# Interface edits in a minibinder against a bacterial YbhB/YbcL family Raf kinase inhibitor-like protein

Target sequence: MLVVAAQGLLIGALARADSDFRLTSPAFNPGAPIPTNFSCTAGDHSPALAWSGAPAGTKSFALIVEDPDAPMGTFVHWVVFNLPAGASGIATDAPKTPRLADGATQGSNGMGAIGYKGPCPPPGKTHHYHFELFALDTTLEVPPAVDAASLRAAMQNHVKASAELVGTFER

Starting binder: PTKELKEQLEYLQQSDERARAVALRYVKEFGKSTDPDTKEWLKRFYEEFLREEVEIEEEILELKEKLK

Structure prediction before any mutation:
Amino acid sequence: MLVVAAQGLLIGALARADSDFRLTSPAFNPGAPIPTNFSCTAGDHSPALAWSGAPAGTKSFALIVEDPDAPMGTFVHWVVFNLPAGASGIATDAPKTPRLADGATQGSNGMGAIGYKGPCPPPGKTHHYHFELFALDTTLEVPPAVDAASLRAAMQNHVKASAELVGTFER
Amino acid sequence: PTKELKEQLEYLQQSDERARAVALRYVKEFGKSTDPDTKEWLKRFYEEFLREEVEIEEEILELKEKLK
Repeated sequence: MLVVAAQGLLIGALARADSDFRLTSPAFNPGAPIPTNFSCTAGDHSPALAWSGAPAGTKSFALIVEDPDAPMGTFVHWVVFNLPAGASGIATDAPKTPRLADGATQGSNGMGAIGYKGPCPPPGKTHHYHFELFALDTTLEVPPAVDAASLRAAMQNHVKASAELVGTFER
Repeated sequence: PTKELKEQLEYLQQSDERARAVALRYVKEFGKSTDPDTKEWLKRFYEEFLREEVEIEEEILELKEKLK
């Protein structure tokens, strides 16, 4: 009798925790255009991000920003990892350095550089930029300047929850 | 101090090496492509690489000077 109740409670708790994890930006609404200031036409400044509702037991966060609409296949715009467990956002215009002030580490983007690269679609084409945030049960021991594929491999079996924010850009 | 500066220099040099490899790949793909949107995208990113390369080289020189 009690075994059935315990199984039901466990499933319900995990589902609610995962659905509460939210990623937003004060710079744009979900599905809305990313302001030009954060694009390749205005200096590649990163937008501010904010999040809430990370599951209990989160030890770090990782962020991967990608454009799956790019002509040569998915292009990686930003890689950040080991964001502290207490973090609830990233301030606008993160420096393009291997380490951030809060102790987070930045990986390499699709140009091979460290840090944020802004939206840069072909003129007259609207692309979708996916900001994917992962709550992890560990910190990661990977080199700085890690690429997104290697970071995803290192995160495997450590992701407690994920959240996504999609913005668009057309120039 | 010195240890932090050496680490920053190493990261910039490795980033520069990766960026050059990407740029070479983009030059090859530009020559192969017949799609105008793809060619414009490749050209734009290559031009950004050239601009960033100047800045990275200057920063590397500044760090090397600080380490002397």

All structures and changes in binding described here were computational predictions, not measurements.

## 1. S15L and E29F

In the binder's first helix, Ser15 hydrogen-bonded to the backbone of target Gly112, and Glu29 rested against target Met72. With S15L and E29F, predicted binding deteriorated sharply versus the baseline, the best design so far. No reliable pose emerged, leaving the cause unclear.

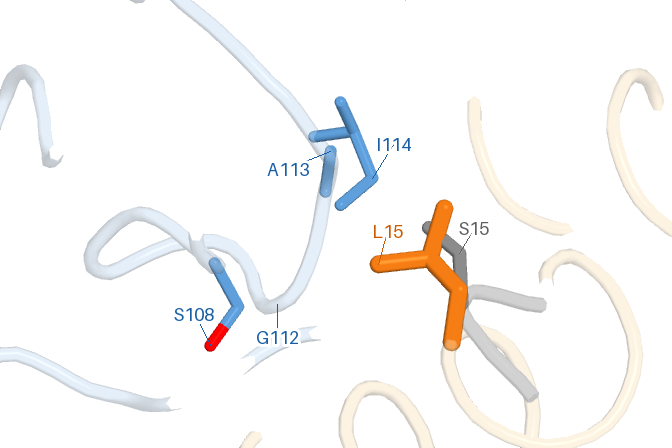
S15L near target Gly112 and Ala113, with the old side chain gray, the new one orange and target residues blue. In every panel, a dashed line is a polar contact in that particular model; some don't hold up in repeat predictions, and the text doesn't count them.

## 2. S15T, E29V and R44I

S15T and E29V altered the same positions, while R44I replaced a second-helix arginine lying against the similarly charged target Arg171. Predicted affinity improved greatly, and this variant became the baseline. Thr15 met target Ala113, Val29 retained target Met72, and Ile44 settled on target Pro122. Relieved repulsion and added nonpolar contact plausibly helped, although no edit was tested alone.

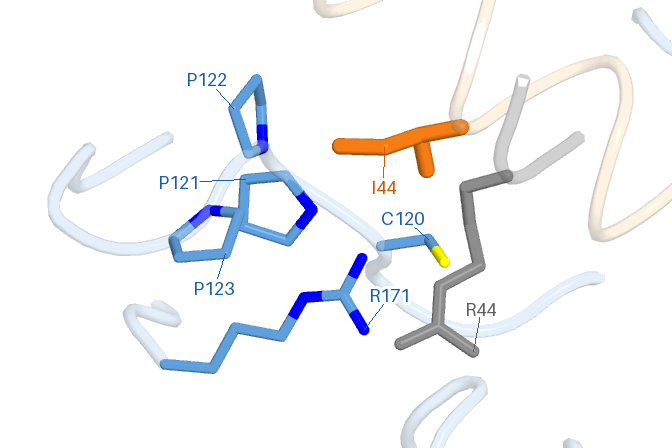
R44I beside target Pro122 and Arg171.

## 3. R18Q and D37F

Binder Arg18, in the first helix, hydrogen-bonded to the backbone of target Gly112; binder Asp37, in the second, formed a salt bridge with target Lys125. R18Q with D37F was predicted to be affinity-reducing. Gln18 kept the backbone bond and added one to target Ser108, but Phe37 merely lay against the lysine, so the lost charge pair may have mattered.

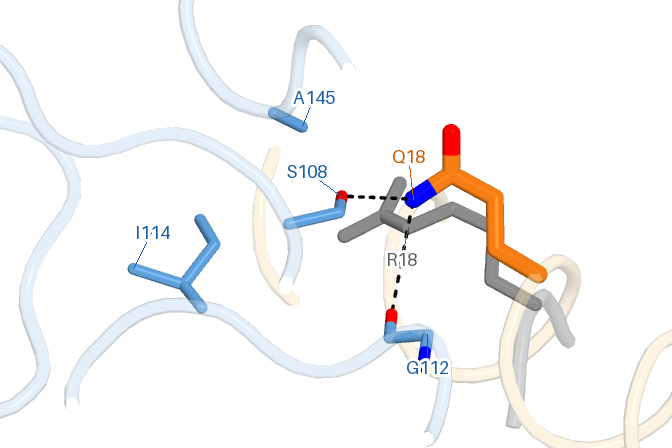
R18Q beside target Ser108 and Gly112.

## 4. A19E and E48F

A19E enlarged a first-helix residue that grazed target Met111 and Gly112. E48F replaced a second-helix glutamate that paired with target Lys117 and touched Met111 and Cys120, close to the acidic Asp44. The edits weakened modelled binding. Glu19 reached target Gly112 and Ala113, and Phe48 added target Cys40, but this apparently did not offset losing the salt bridges from binder positions 48 and 51.

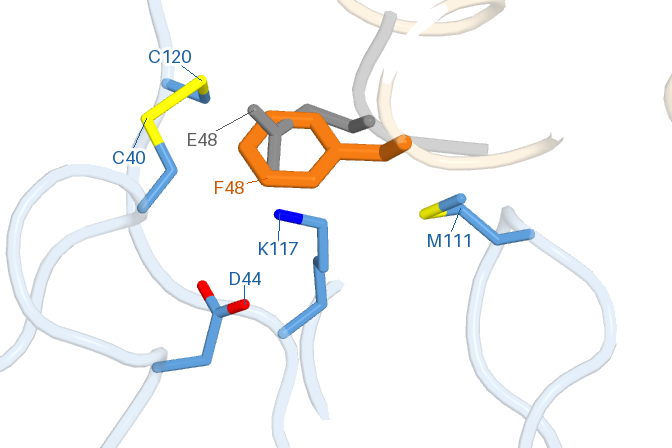
E48F among target Cys40, Met111, Lys117 and Cys120.

## 5. E48K and E52R

Binder Glu48 and Glu52, a helical turn apart, both paired with target Lys117 near Asp44. With E48K and E52R, the binder was expected to bind far less tightly. The pose shifted, both new side chains only skimmed the target, and binder Arg18 lost its bond to target Gly112. The double charge reversal probably repelled the lysine.

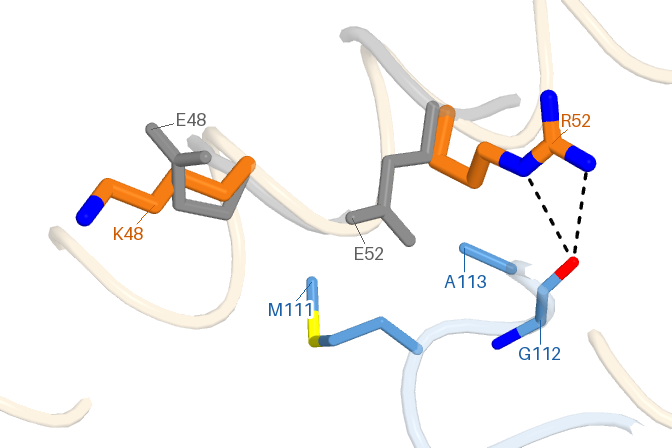
E48K and E52R near target Met111, Gly112 and Ala113, with the old binder laid onto the new pose.

## 6. E52I

E52I alone removed a glutamate that touched target Met111 and lay between the opposite charges of Lys117 and Asp44. Predicted binding improved over the baseline, and the edit was retained. Ile52 packed against target Met111 and Lys117. Nonpolar contact, without repulsion from the aspartate, seemingly outweighed this salt bridge.

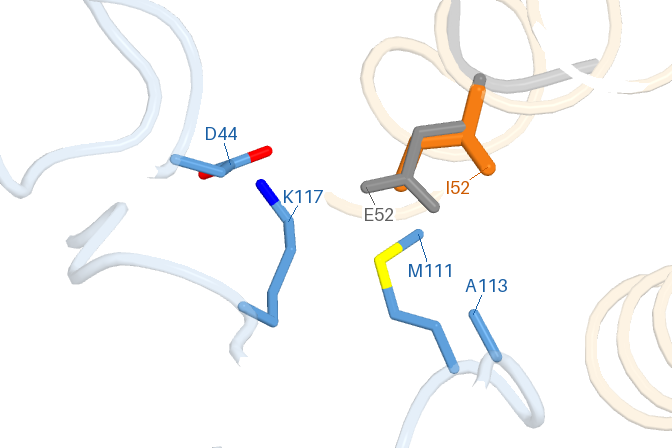
E52I near target Asp44, Met111 and Lys117.

## 7. V22T

Binder Val22, in the first helix, lay against target Met111. V22T weakened computed affinity. Thr22 kept that contact, although binder Glu48 lost its own with the methionine. Threonine resembles valine in shape, so the likely cost was placing a hydroxyl against a hydrophobic side chain.

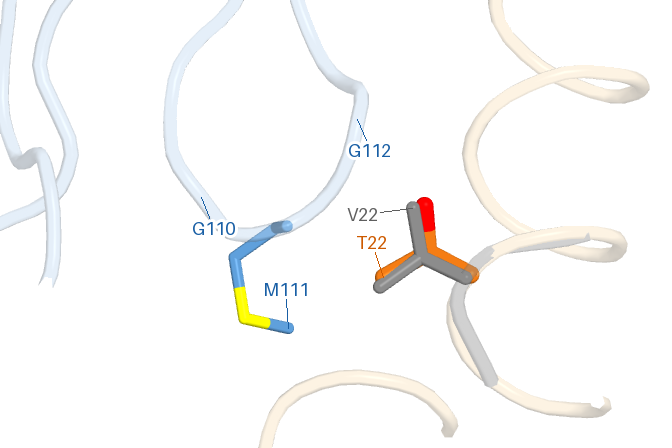
V22T beside target Met111.

## 8. F49W

F49W enlarged a second-helix ring that only brushed target Met111. The edit was predicted to be roughly affinity-neutral and was not kept. Trp49 remained equally peripheral, suggesting that the extra bulk found nothing to fill.

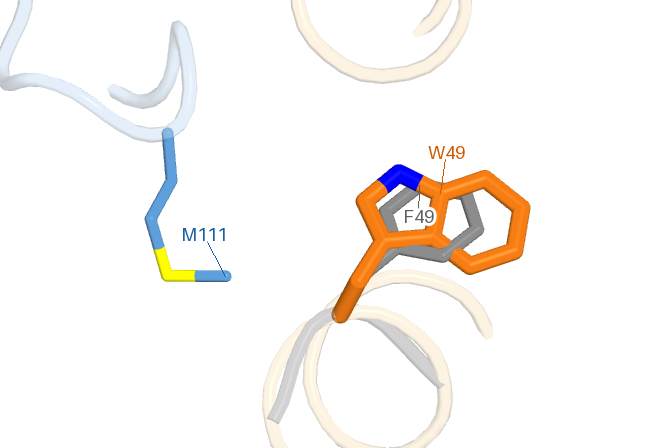
F49W near target Met111.

## 9. D37E, E48D and F49L

D37E lengthened the binder's partner for target Lys125, E48D shortened its partner for Lys117, and F49L replaced the ring near Met111. Together they weakened predicted binding. Both salt bridges survived, Glu37 added target Pro71, and Leu49 met the methionine. Binder Asp48, however, no longer reached target Cys40 or Cys120, hinting that glutamate's length mattered alongside its charge.

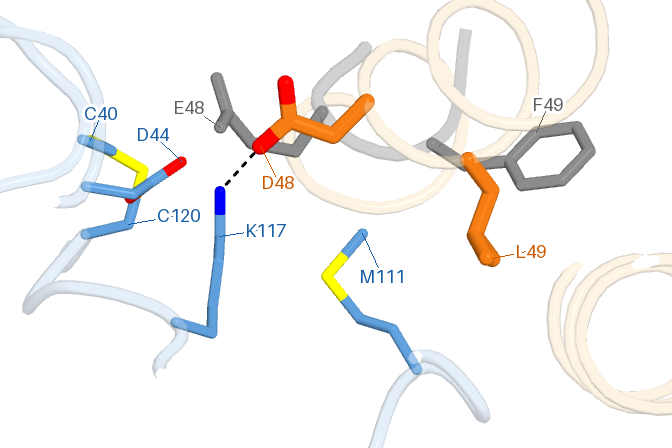
E48D and F49L near target Cys40, Met111, Lys117 and Cys120.

## 10. A19S and E48R

A19S added a hydroxyl at the edge of target Met111 and Gly112, while E48R reversed the charge facing Lys117. The variant was expected to bind less tightly. Ser19 hydrogen-bonded to the backbone of target Met111, and Arg48 to that of Gly118. Arg48 also took over target Asp44 from binder Arg51 but stood near the positive lysine, probably a poor exchange.

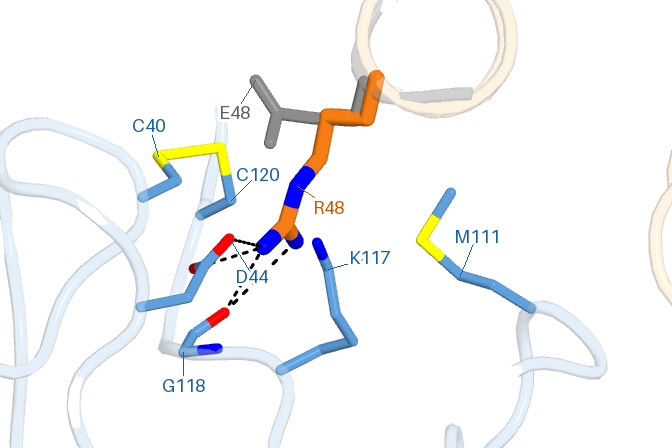
E48R near target Asp44, Lys117 and Gly118.

## 11. Y11F, Y26H and F45R

Binder Tyr11 and Tyr26, in the first helix, touched target Pro98 and Met72, respectively; binder Phe45, in the second, covered target Phe75 and Met111. With Y11F, Y26H and F45R, predicted binding deteriorated severely. No dependable pose was obtained. Burying arginine on a hydrophobic patch was a plausible cause, but was not isolated.

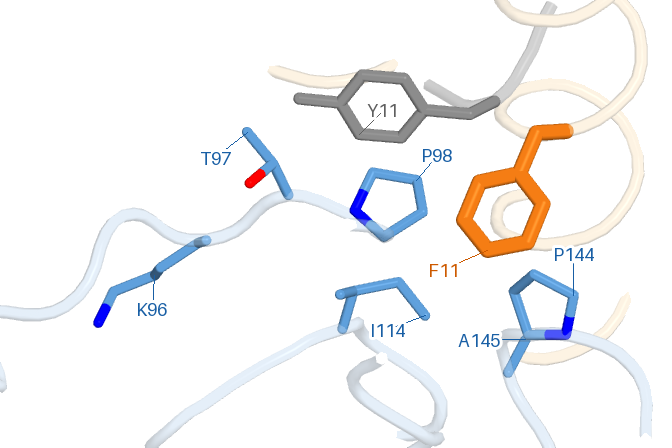
Y11F near target Pro98 and Pro144.

## 12. R18K and F45I

R18K changed the binder's hydrogen-bond donor to target Gly112, and F45I removed the ring on Phe75 and Met111. Modelled affinity fell. Lys18 bonded to the backbone of target Ala145 instead, while Ile45 kept both partners with a smaller side chain. Either change could have loosened the fit.

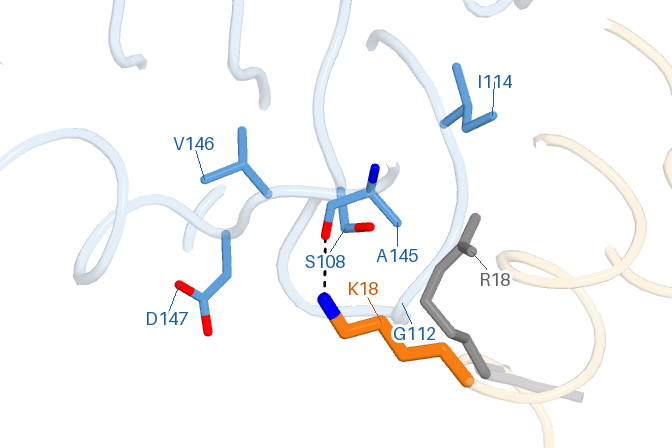
R18K near target Ser108, Gly112 and Ala145.

## 13. V29G and R51E

Binder Val29 touched target Met72, and binder Arg51, in the second helix, paired with target Asp44 near Lys117. V29G with R51E was computed to be affinity-reducing. Neither new residue maintained contact, and binder Glu48 and Ile52 lost some packing. Glycine may also have destabilized the helix.

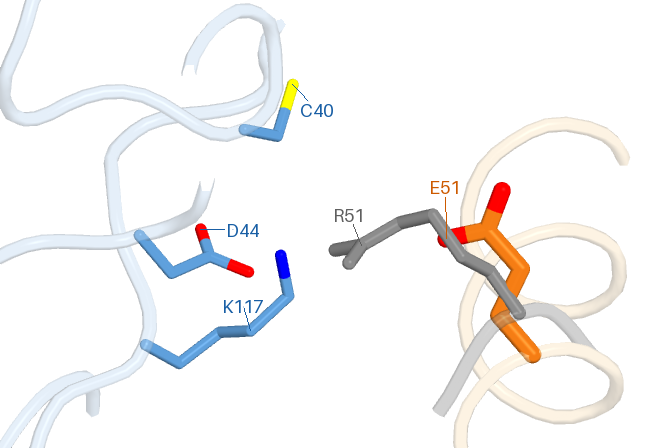
R51E near target Asp44 and Lys117.

## 14. R18M and Y26F

R18M removed the group bonding to target Gly112, and Y26F removed the hydroxyl from a ring on target Met72. The pair greatly weakened predicted binding. Both new residues made only glancing contacts, and methionine could not supply the backbone bond, which probably loosened the first helix's hold.

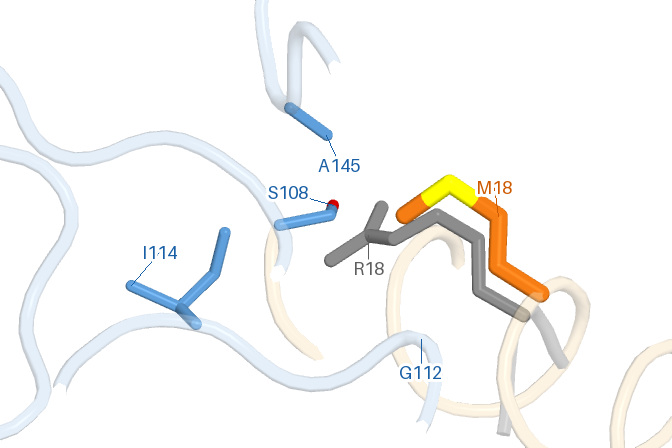
R18M near target Ser108, Gly112 and Ala145.

## 15. W41L

Binder Trp41, in the second helix, spanned target Ala70, Pro71, Phe75, Pro122 and His127. With W41L, the binder was expected to bind much less tightly. No convincing pose remained, suggesting that the broad indole ring was an anchor that leucine could not replace.

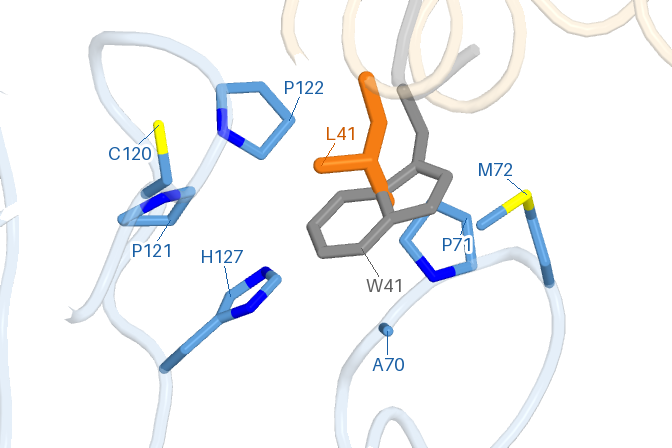
W41L among target Ala70, Pro71, Pro122 and His127.

## 16. Y26F

Here Y26F alone altered the binder ring resting on target Met72. Predicted binding deteriorated versus the baseline. Phe26 kept the contact, so the contacts did not explain the loss. The drop was smaller than in variant 14, implying that R18M had contributed there.

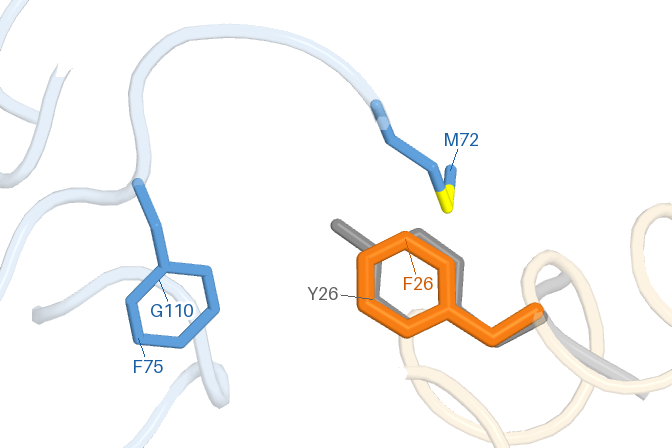
Y26F near target Met72 and Phe75.

## 17. Y11E and T38I

Binder Tyr11 touched target Pro98, and binder Thr38, in the second helix, touched target Met72. Y11E with T38I improved predicted affinity, and both entered the baseline. Glu11 kept its proline contact, while Ile38 covered target Pro71 as well as Met72. Fuller hydrophobic packing was a plausible reason, though the edits were not separated.

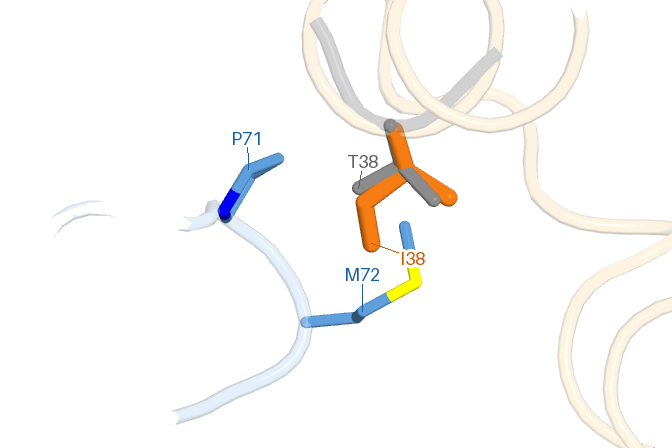
T38I beside target Pro71 and Met72.

## 18. D16S, F30Y and R51K

In the binder, Asp16 had no stable target contact, Phe30 touched target Met72, and Arg51 paired with target Asp44. D16S, F30Y and R51K together were predicted to be about affinity-neutral and were not adopted. Ser16 and Tyr30 held no contact, and Lys51 only grazed target Cys40. Binder Val29 regained target Met72, perhaps compensating, and the salt bridge appeared dispensable here.

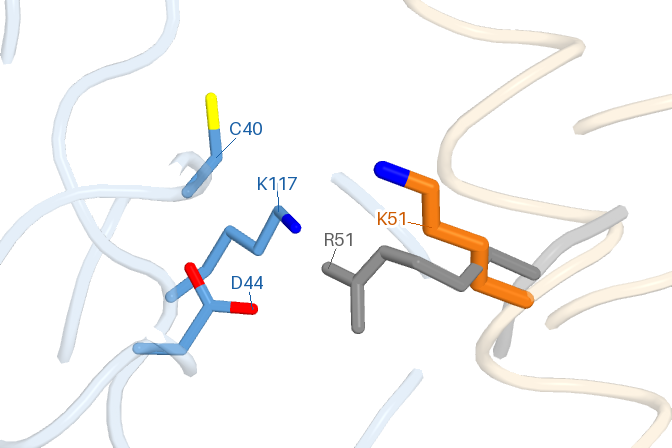
R51K near target Cys40 and Asp44.

## 19. A19E, V22Y and I38L

A19E and V22Y enlarged binder residues facing target Met111, while I38L reshaped the side chain on target Pro71 and Met72. The combination greatly weakened computed binding. Leu38 kept both partners, Glu19 met target Gly112 and Ala113, and Tyr22 spread across target Gly110 to Gly112. The larger residues may have crowded this loop despite touching more of it.

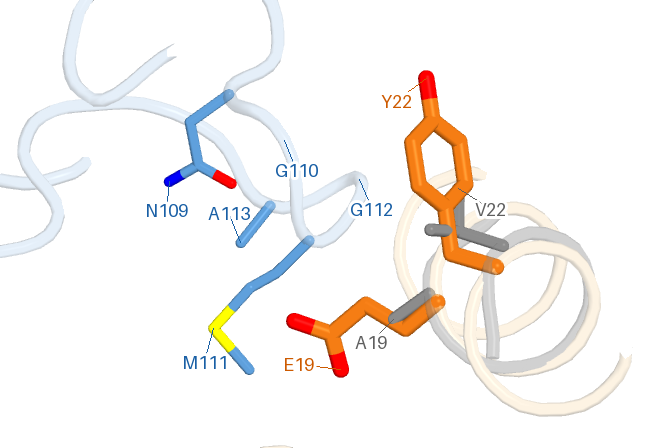
V22Y and A19E along target Gly110 to Ala113.

## The final design and the target's preferences

Variant 17 was the best overall, carrying Y11E, S15T, E29V, T38I, R44I and E52I. It had a confidently modelled interface and was predicted to bind far better than the starting design.

Final binder: PTKELKEQLEELQQTDERARAVALRYVKVFGKSTDPDIKEWLKIFYEEFLRIEVEIEEEILELKEKLK

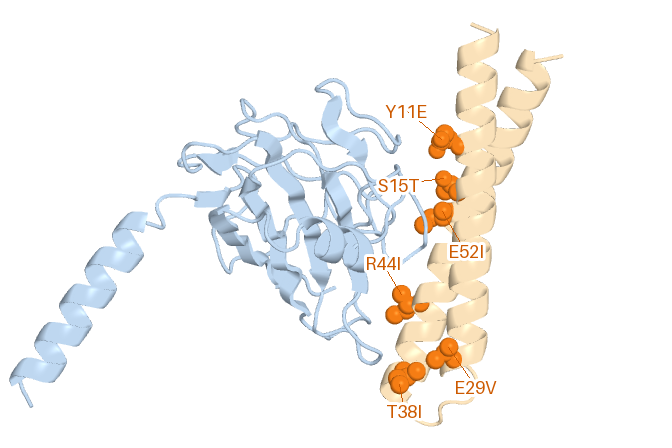
The final complex, with the target pale blue, the binder pale orange and side chains differing from the start as orange spheres.

The predictions favored a hydrophobic core built on binder Trp41 and Phe45, covering target Pro71, Met72, Phe75 and Met111. They also favored valine at binder position 22, tyrosine at 26 and isoleucine at 52. Isoleucines at 38 and 44, facing the target's prolines, belonged to improved variants, but only alongside other edits.

Among polar residues, the predictions favored binder Arg18 against the backbone of target Gly112, Glu48 against target Lys117, and probably an acid at 37 against target Lys125, although these positions were never edited alone. They argued against shrinking Trp41, placing a hydroxyl at 22, reversing the charges facing target Lys117, and adding bulk at 19 and 22 beside the target's Met111 loop.